Side-chain substitutions in a minibinder against RelE

The target is the addiction module toxin RelE from Collinsella.

Target sequence: MTRLIFSDTFVDALADVQSERVYQRIITLVSYLEHMPEMGSPDVPEAARRRFGEGARKLVASPFDVLYLYDADRDEVHVDGLVHQRAL

Starting binder sequence: SEKEVDEALEKIVKEKKVSFQLLALYIHYAFFPAFKKAKEEGKKAYEELSKISEEAKSKEEAVEKAKEYIKKEGRYKEFLEGAKKVLKQ

Predicted complex (target, then binder):
Amino acid sequence: MTRLIFSDTFVDALADVQSERVYQRIITLVSYLEHMPEMGSPDVPEAARRRFGEGARKLVASPFDVLYLYDADRDEVHVDGLVHQRAL
Amino acid sequence: SEKEVDEALEKIVKEKKVSFQLLALYIHYAFFPAFKKAKEEGKKAYEELSKISEEAKSKEEAVEKAKEYIKKEGRYKEFLEGAKKVLKQ
Repeated sequence: MTRLIFSDTFVDALADVQSERVYQRIITLVSYLEHMPEMGSPDVPEAARRRFGEGARKLVASPFDVLYLYDADRDEVHVDGLVHQRAL
Repeated sequence: SEKEVDEALEKIVKEKKVSFQLLALYIHYAFFPAFKKAKEEGKKAYEELSKISEEAKSKEEAVEKAKEYIKKEGRYKEFLEGAKKVLKQ
């Protein structure tokens, strides 16, 4: 089972989510990464790739994107960002 | 009551099929409405719950320690109100 590592940046942003429904959506999508670490879209804007890494993937939980990196060698997912889609 | 906290946490873990790695996020979600008003307490609570998850040797140990944390903080009503919302969804 893939190890999930949550950055302080992600947790801080998650704490600011106002909608309980959106919060639950984010947690549900992130939980899928334990079994499907590559399910996220690689279609990440260049600004987000510069910020989170060239291999970054996203999970869409409107109005937010969850940004993460999968380290296949260690079988680890680093959930590094939660960014409002309008900020991209 | 302490019994209600134990039952609510066990129910969340069972019904949401919470893995060991997600326990802290689900418990944090149950506290979520209270923590919007006290953001520093919310961050501290998440950090403590995350440490419990990382240091526990089993899911059962993590759940027991999380129960003790919730009881020590004395915020039973806040936890139970959040837990009901999580379980409805």

All structures and binding effects here are computed, not measured.

Problem 1. Binder Phe32 lies against target Val17, Gln18, Glu20 and Tyr23, and binder Tyr46 against target Val11. What is the expected affinity change for Phe32Leu+Tyr46Arg?

Solution. A decrease, so the starting design remains the baseline, the best design so far. The variant has no reliably modelled position, leaving the cause open.

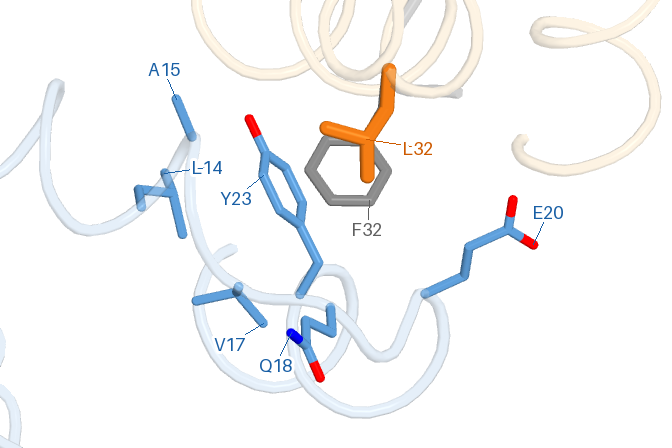
Phe32Leu (old side chain gray, new orange) beside target Val17, Gln18, Glu20 and Tyr23 (blue). Here and below, any dashes link polar atoms that lie close in one sampled model; only those that persist from model to model count as bonds in the text.

Problem 2. Does Phe32Tyr+Tyr46His, at the same contacts, improve predicted recognition of the target?

Solution. No, it worsens. No dependable complex emerges, though one or both sites may suit the more polar rings poorly.

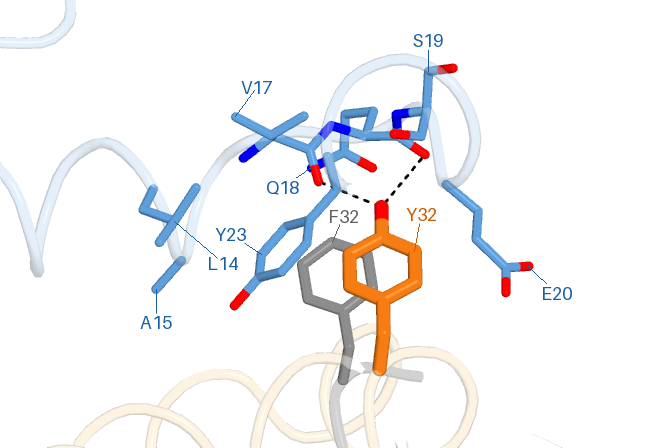
Phe32Tyr with target Val17, Gln18, Glu20 and Tyr23.

Problem 3. Binder Phe20 and Ser53, in helices 2 and 3, make no consistent target contact. True or false: Phe20Leu+Ser53Thr is predicted to outperform the baseline.

Solution. True, and both substitutions carry forward. Neither new residue steadily touches the target, so contacts do not explain the gain.

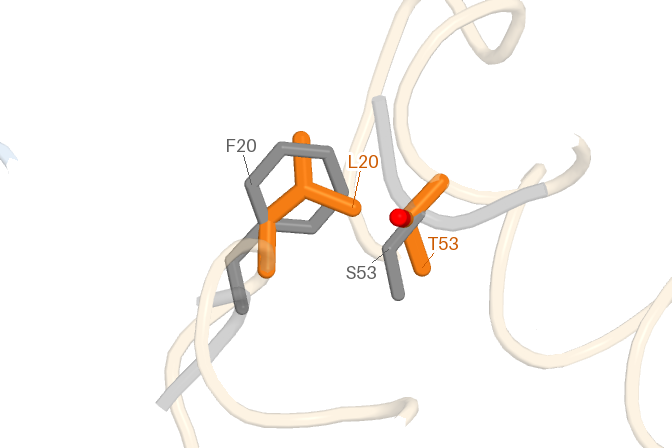
Phe20Leu+Ser53Thr, with no target residue near enough to draw.

Problem 4. Binder Leu22 touches target Ser31 and Glu34, Leu25 touches target Phe6 and Ile27, and Lys43 forms a salt bridge with target Asp12. How is affinity expected to change with Leu22Ala+Leu25Ser+Lys43Ser?

Solution. It falls sharply, and the binder's placement becomes uncertain. The shorter side chains probably give up both nonpolar packing and charge pairing.

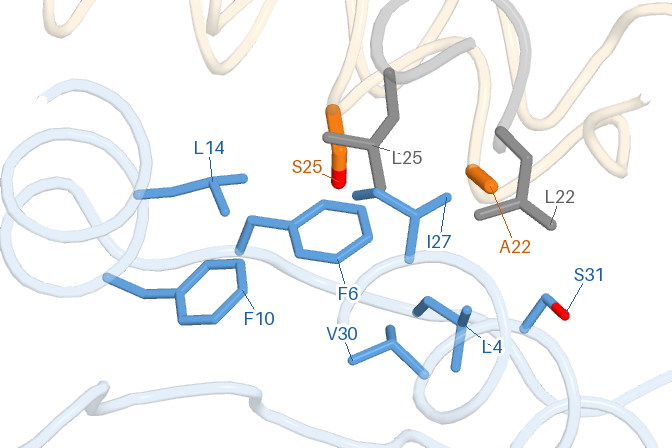
Leu22Ala+Leu25Ser with target Phe6, Ile27 and Ser31.

Problem 5. Binder Tyr26 meets target Ile27, Phe32 meets target Glu20 and Tyr23, and Lys36 hydrogen-bonds to the backbone of target Gln18. Does Tyr26Ile+Phe32Met+Lys36His improve modelled recognition?

Solution. No, it worsens greatly, with no trustworthy structure. Losing aromatic surface or lysine's reach along helix 2 could be responsible.

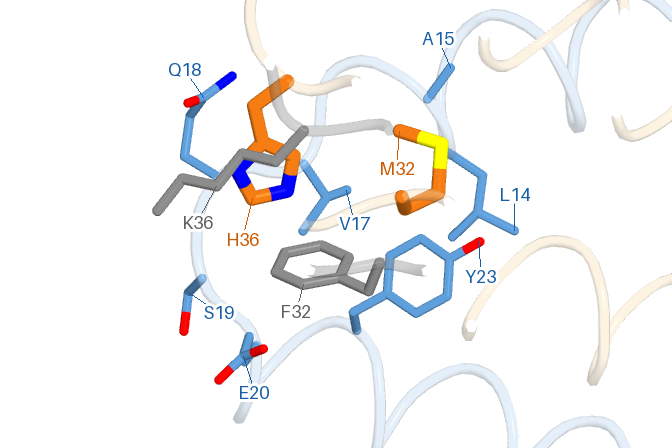
Phe32Met+Lys36His with target Gln18, Glu20 and Tyr23.

Problem 6. Binder Phe32 still touches target Glu20 and Tyr23, and Tyr46 touches target Val11. True or false: Phe32Leu+Tyr46Arg is predicted to outperform the round 3 baseline.

Solution. False, it falls far short. Again, the modelled complex is too uncertain to show why.

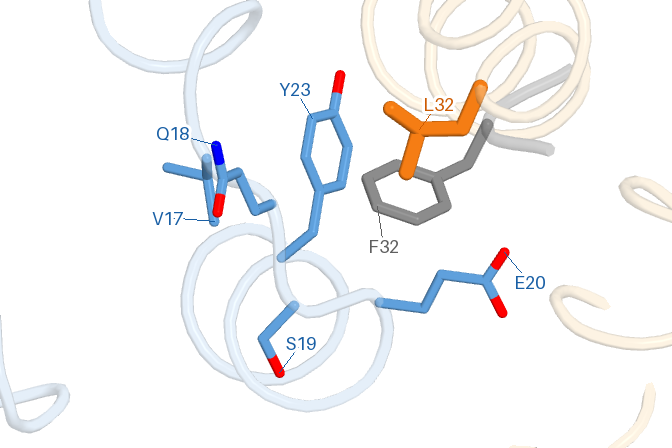
Phe32Leu with target Gln18, Glu20 and Tyr23.

Problem 7. Binder Tyr29 rests on target Tyr23, Gln24 and Ile27, and Phe32 on target Glu20 and Tyr23. What affinity change is expected for Tyr29Gln+Phe32Leu?

Solution. A decrease. Gln29 keeps its neighbours and adds a hydrogen bond to target Gln24, but Leu32 loses target Glu20, and binder Lys39 leaves target Ala15 and Asp16. The new bond apparently cannot repay the lost packing.

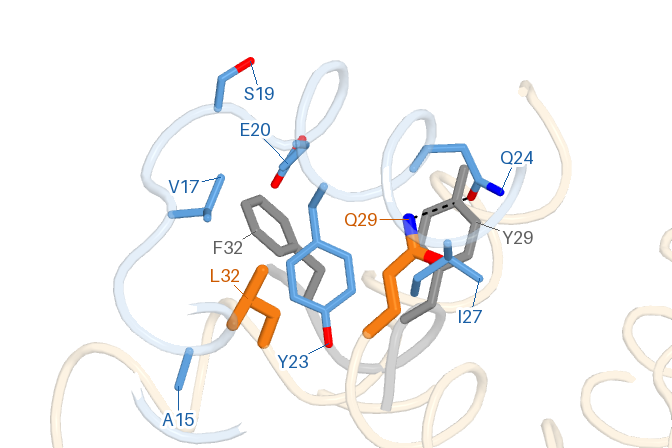
Tyr29Gln+Phe32Leu with target Glu20, Tyr23, Gln24 and Ile27.

Problem 8. Binder Tyr29 has those same partners, while Lys36 hydrogen-bonds to the target's Gln18 backbone and Gln89 to target Gln24. Does Tyr29Leu+Lys36Ile+Gln89His improve predicted recognition?

Solution. Yes, and this becomes the baseline. Leu29 preserves the packing, while Ile36 and His89 touch their old partners without hydrogen bonds. Binder Lys39 loses target Ala15, but the binder's Val86 backbone now bonds to target Gln24. A better local fit is plausible, though no single substitution can take the credit.

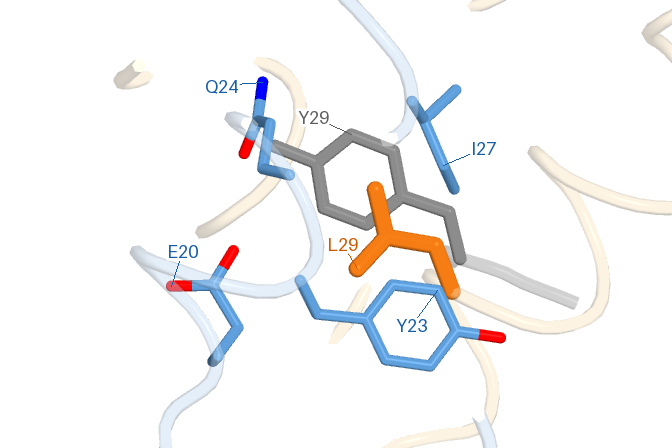
Tyr29Leu with target Glu20, Tyr23, Gln24 and Ile27.

Problem 9. Binder His28 hydrogen-bonds to target Tyr23, and Lys43 pairs with target Asp12. True or false: His28Ile+Lys43Tyr is predicted to bind better than the baseline.

Solution. False, it does far worse. The binder shifts: Ile28 meets target Val11, Tyr43 only grazes target Asp8, and Leu29 trades target Gln24 for Leu14 and Ala15. The new packing probably fails to offset the lost polar interactions.

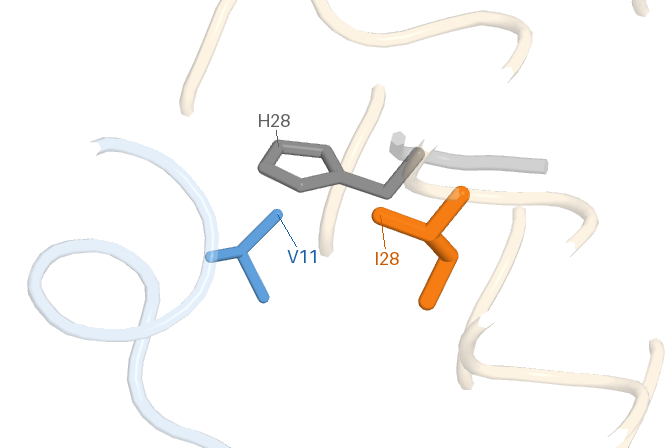
His28Ile with target Val11, the earlier binder superimposed on the new pose.

Problem 10. Binder Leu29 contacts target Tyr23, Gln24 and Ile27, Phe32 covers target Gln18 through Glu20 and Tyr23, and His89 touches target Gln24. What is the expected affinity change for Leu29Gln+Phe32Leu+His89Gln?

Solution. A decrease. Gln29 loses target Ile27, and Leu32 loses target Gln18 and Ser19. Gln89 still touches target Gln24, but the bond from binder Val86 disappears. Reduced coverage of this patch is the likely cost.

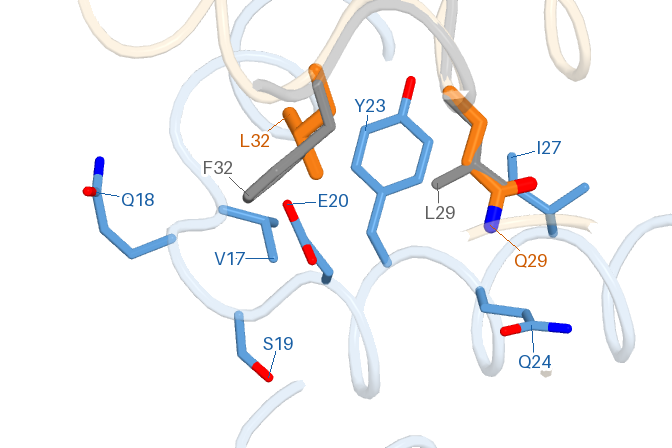
Leu29Gln+Phe32Leu with target Gln18, Ser19, Tyr23 and Ile27.

Problem 11. Binder Phe32 covers that same patch, and Tyr46 touches target Val11. Does Phe32Leu+Tyr46Arg improve computed recognition on the round 8 baseline?

Solution. Yes, and both substitutions are kept. Arg46 forms salt bridges with target Asp8 and Asp12 and hydrogen-bonds to the Asp8 backbone. The binder shifts, bringing its His28, Leu29 and Leu32 onto target Val11 and its Leu25 onto target Phe10, while His28 gives up its bond to target Tyr23. The same pair loses in rounds 1 and 6, so the round 8 substitutions seem to permit this arrangement.

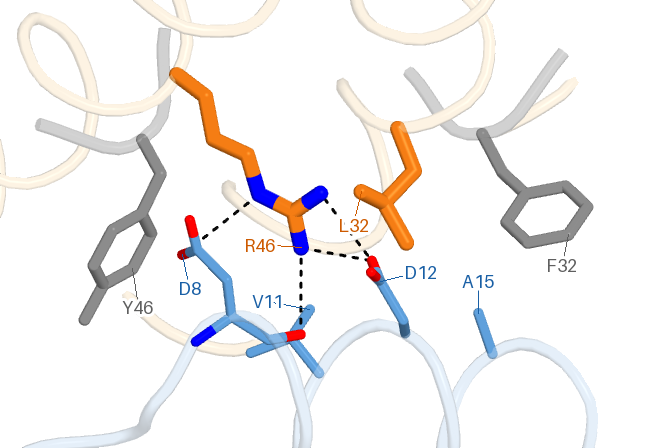
Phe32Leu+Tyr46Arg with target Asp8, Val11, Asp12 and Ala15, the earlier binder superimposed on the new pose.

Problem 12. Binder Tyr26 lies against target Tyr23 and Ile27, while Lys88 grazes target Glu20. True or false: Tyr26Leu+Lys88Arg is predicted to outperform the baseline.

Solution. False, it underperforms by a wide margin. Leu26 only brushes target Ile27, Arg88 stays marginal, and binder Arg46 loses its backbone hydrogen bond. Leucine probably lacks the ring's reach.

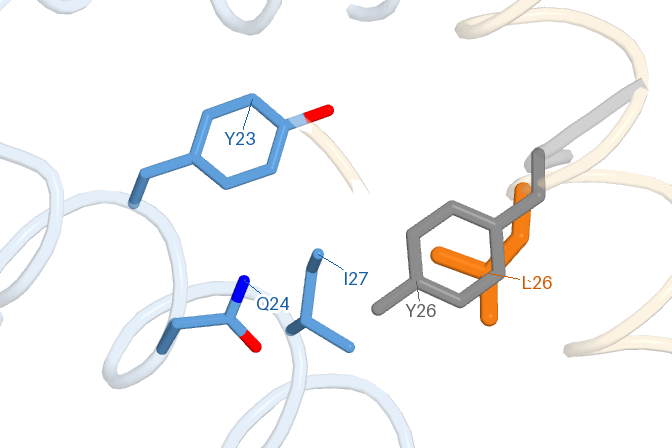
Tyr26Leu with target Tyr23, Gln24 and Ile27.

Problem 13. Binder Gln21 hydrogen-bonds to target Glu34 and the backbone of target Thr2 and Leu4. Binder Leu22 touches target Ser31, and Leu29 touches target Val11, Leu14 and Ala15. How is affinity expected to change with Gln21Met+Leu22Glu+Leu29Glu?

Solution. It drops steeply, with no reliable placement. Methionine cannot reproduce the amide's hydrogen bonds, and glutamate at 29 would put charge against a nonpolar patch. Either could contribute.

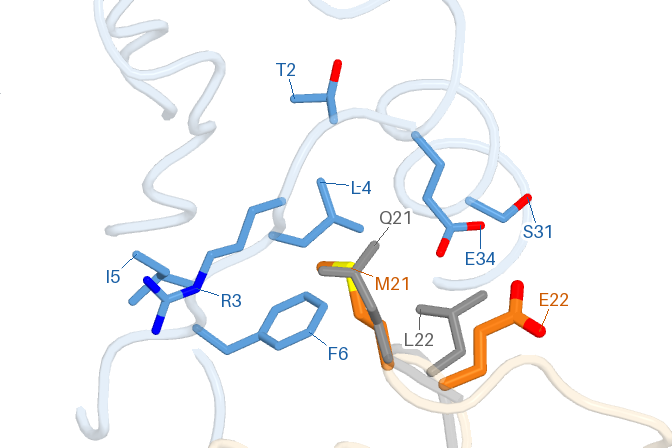
Gln21Met+Leu22Glu overlaid on the earlier pose, with target Thr2, Leu4, Ser31 and Glu34.

Problem 14. Binder Arg46 engages target Asp8 and Asp12, and His89 touches target Glu20 and Tyr23. Does Arg46Lys+His89Gln improve predicted recognition?

Solution. No, it worsens greatly. Gln89 keeps the same neighbours, but Lys46 retains only the bridge to target Asp12. Arginine's broad guanidinium group seems to supply more than positive charge alone.

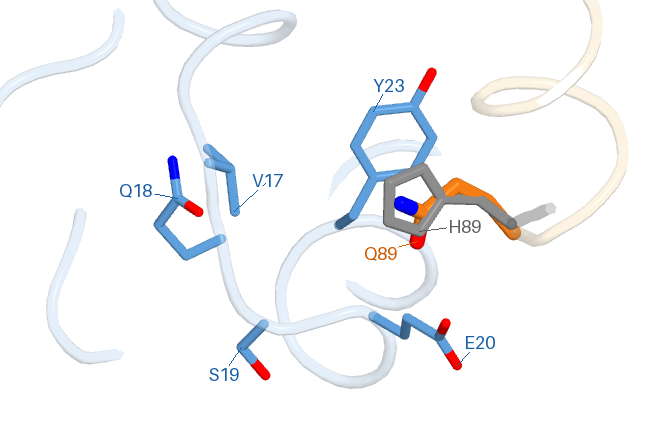
His89Gln with target Glu20 and Tyr23.

Problem 15. Binder Ser19 and Gln21 hydrogen-bond to target Glu34, and Gln21 also holds the target backbone. True or false: Ser19Arg+Gln21Ile is expected to bind better than the baseline.

Solution. False, it does far worse, and its position is unresolved. Arginine might pair with target Glu34 but could crowd the site, and isoleucine's side chain cannot form hydrogen bonds.

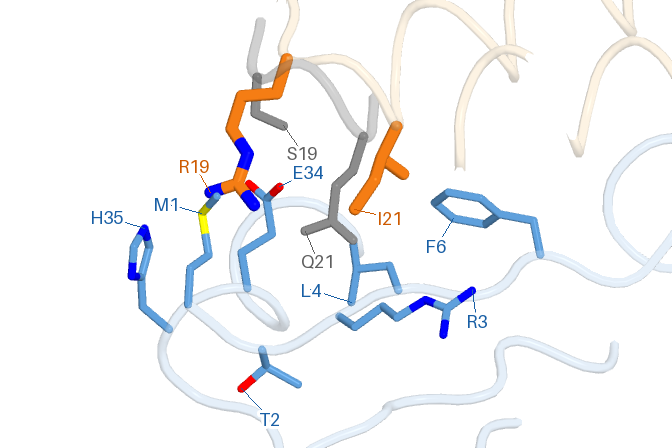
Ser19Arg+Gln21Ile overlaid on the earlier pose, with target Thr2, Leu4 and Glu34.

Problem 16. Binder Gln21 makes those same bonds, and Tyr26 touches target Tyr23 and Ile27. What affinity change is expected for Gln21Ile+Tyr26Trp?

Solution. A large decrease. Like every variant lacking Gln21, this one yields no dependable complex. That suggests the amide matters, though it is never changed alone and tryptophan's bulk may also hurt.

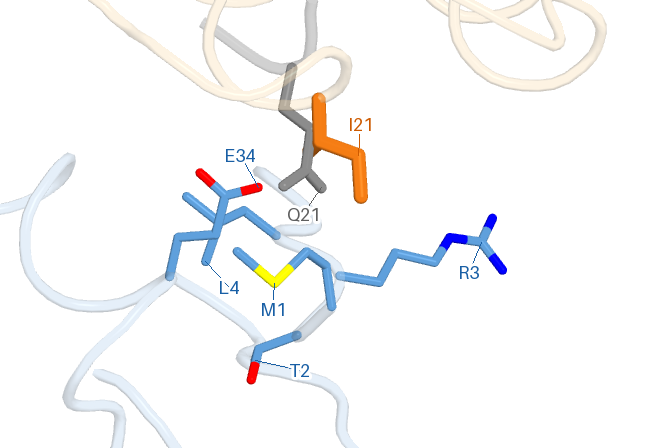
Gln21Ile with target Thr2, Arg3, Leu4 and Glu34.

Problem 17. Binder Ser19, in a loop, bonds to target Glu34, and Glu54, in helix 3, forms a salt bridge with target Arg3. Does Ser19Ala+Glu54Lys improve modelled recognition?

Solution. No, it worsens sharply. Ala19 scarcely reaches target Glu34, Lys54 rests on target Ile5, and binder Arg46 loses its backbone bond. Both the missing hydroxyl and the reversed charge are plausible causes.

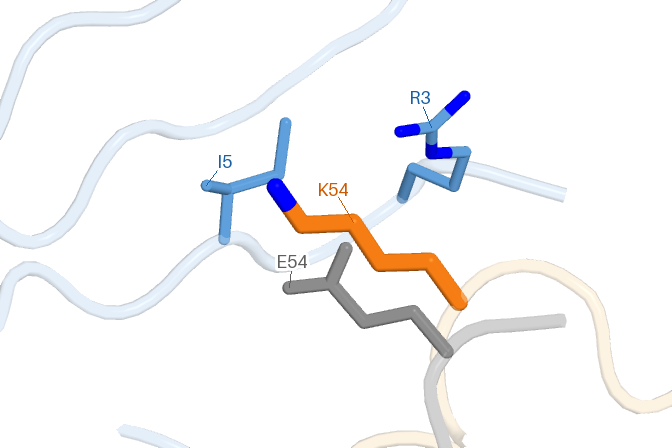
Glu54Lys with target Arg3 and Ile5.

Problem 18. Binder Tyr26 touches target Tyr23 and Ile27, Leu29 touches target Val11, Leu14 and Ala15, and Arg46 bridges target Asp8 and Asp12. True or false: Tyr26Phe+Leu29Ile+Arg46Trp is predicted to outperform the baseline.

Solution. False, it falls far behind. Phe26 keeps its partners, but Ile29 loses target Ala15 and binder Leu25 leaves target Phe10. Trp46 lies against target Asp8 and Val11 without salt bridges, probably a substantial part of the cost.

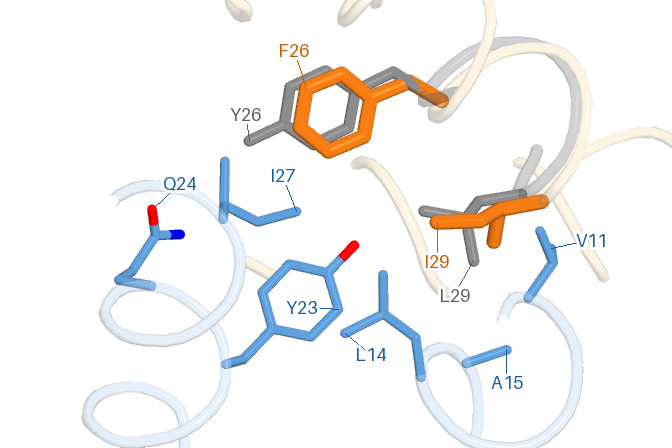
Tyr26Phe+Leu29Ile with target Val11, Leu14, Ala15, Tyr23 and Ile27.

Problem 19. Binder Leu29 and Arg46 start from those same contacts. What is the expected affinity change for Leu29Phe+Arg46Lys?

Solution. A large decrease, with no trustworthy structure. Phenylalanine may overfill the site, and lysine may again lose target Asp8.

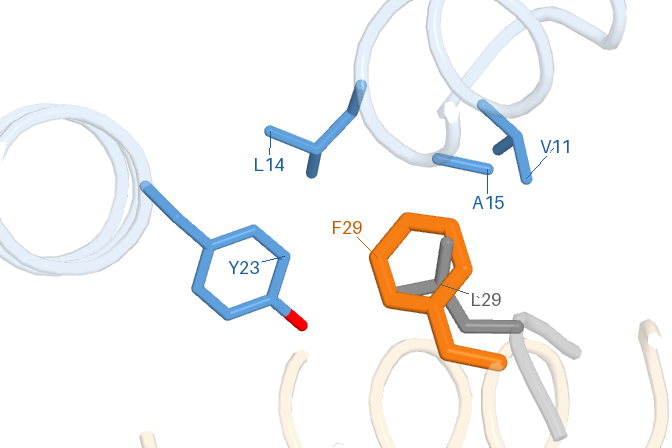
Leu29Phe with target Val11, Leu14, Ala15 and Tyr23.

The best design comes from round 11 and carries Phe20Leu+Tyr29Leu+Phe32Leu+Lys36Ile+Tyr46Arg+Ser53Thr+Gln89His. Its interface is modelled with confidence, and it is predicted to bind far better than the start.

Final binder sequence: SEKEVDEALEKIVKEKKVSLQLLALYIHLAFLPAFIKAKEEGKKAREELSKITEEAKSKEEAVEKAKEYIKKEGRYKEFLEGAKKVLKH

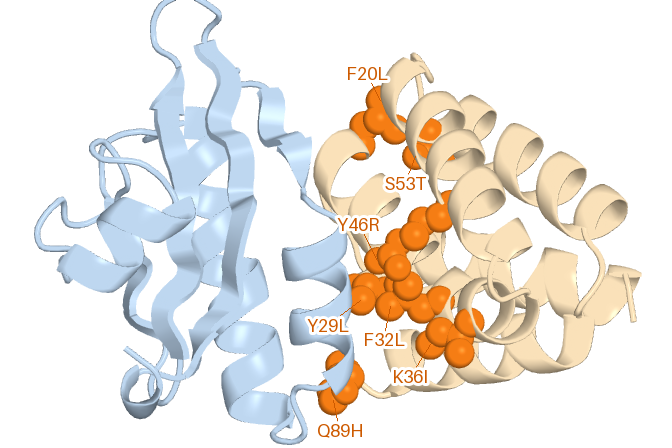
The final complex, with the target pale blue, the binder pale orange and side chains that differ from the start as orange spheres.

The predictions favor a largely nonpolar face on binder helix 2. Leu25 covers target Phe6 and Phe10, Leu29 fits target Val11, Leu14 and Ala15, and His28 and Leu32 also meet target Val11. A tyrosine-sized ring at binder position 26 reaches target Tyr23 and Ile27.

Around that face, they favor well-matched polar groups: Arg46 for target Asp8 and Asp12, Gln21 for the target's Thr2 and Leu4 backbone, Ser19 and Gln21 for target Glu34, and Glu54 for target Arg3. They disfavor variants that remove these groups, even by exchanging arginine for lysine, or that put charge or extra bulk at position 29 of the final design. These preferences are inferred from combined substitutions and depend on context, since Leu32 and Arg46 together help only once the round 8 changes are in place.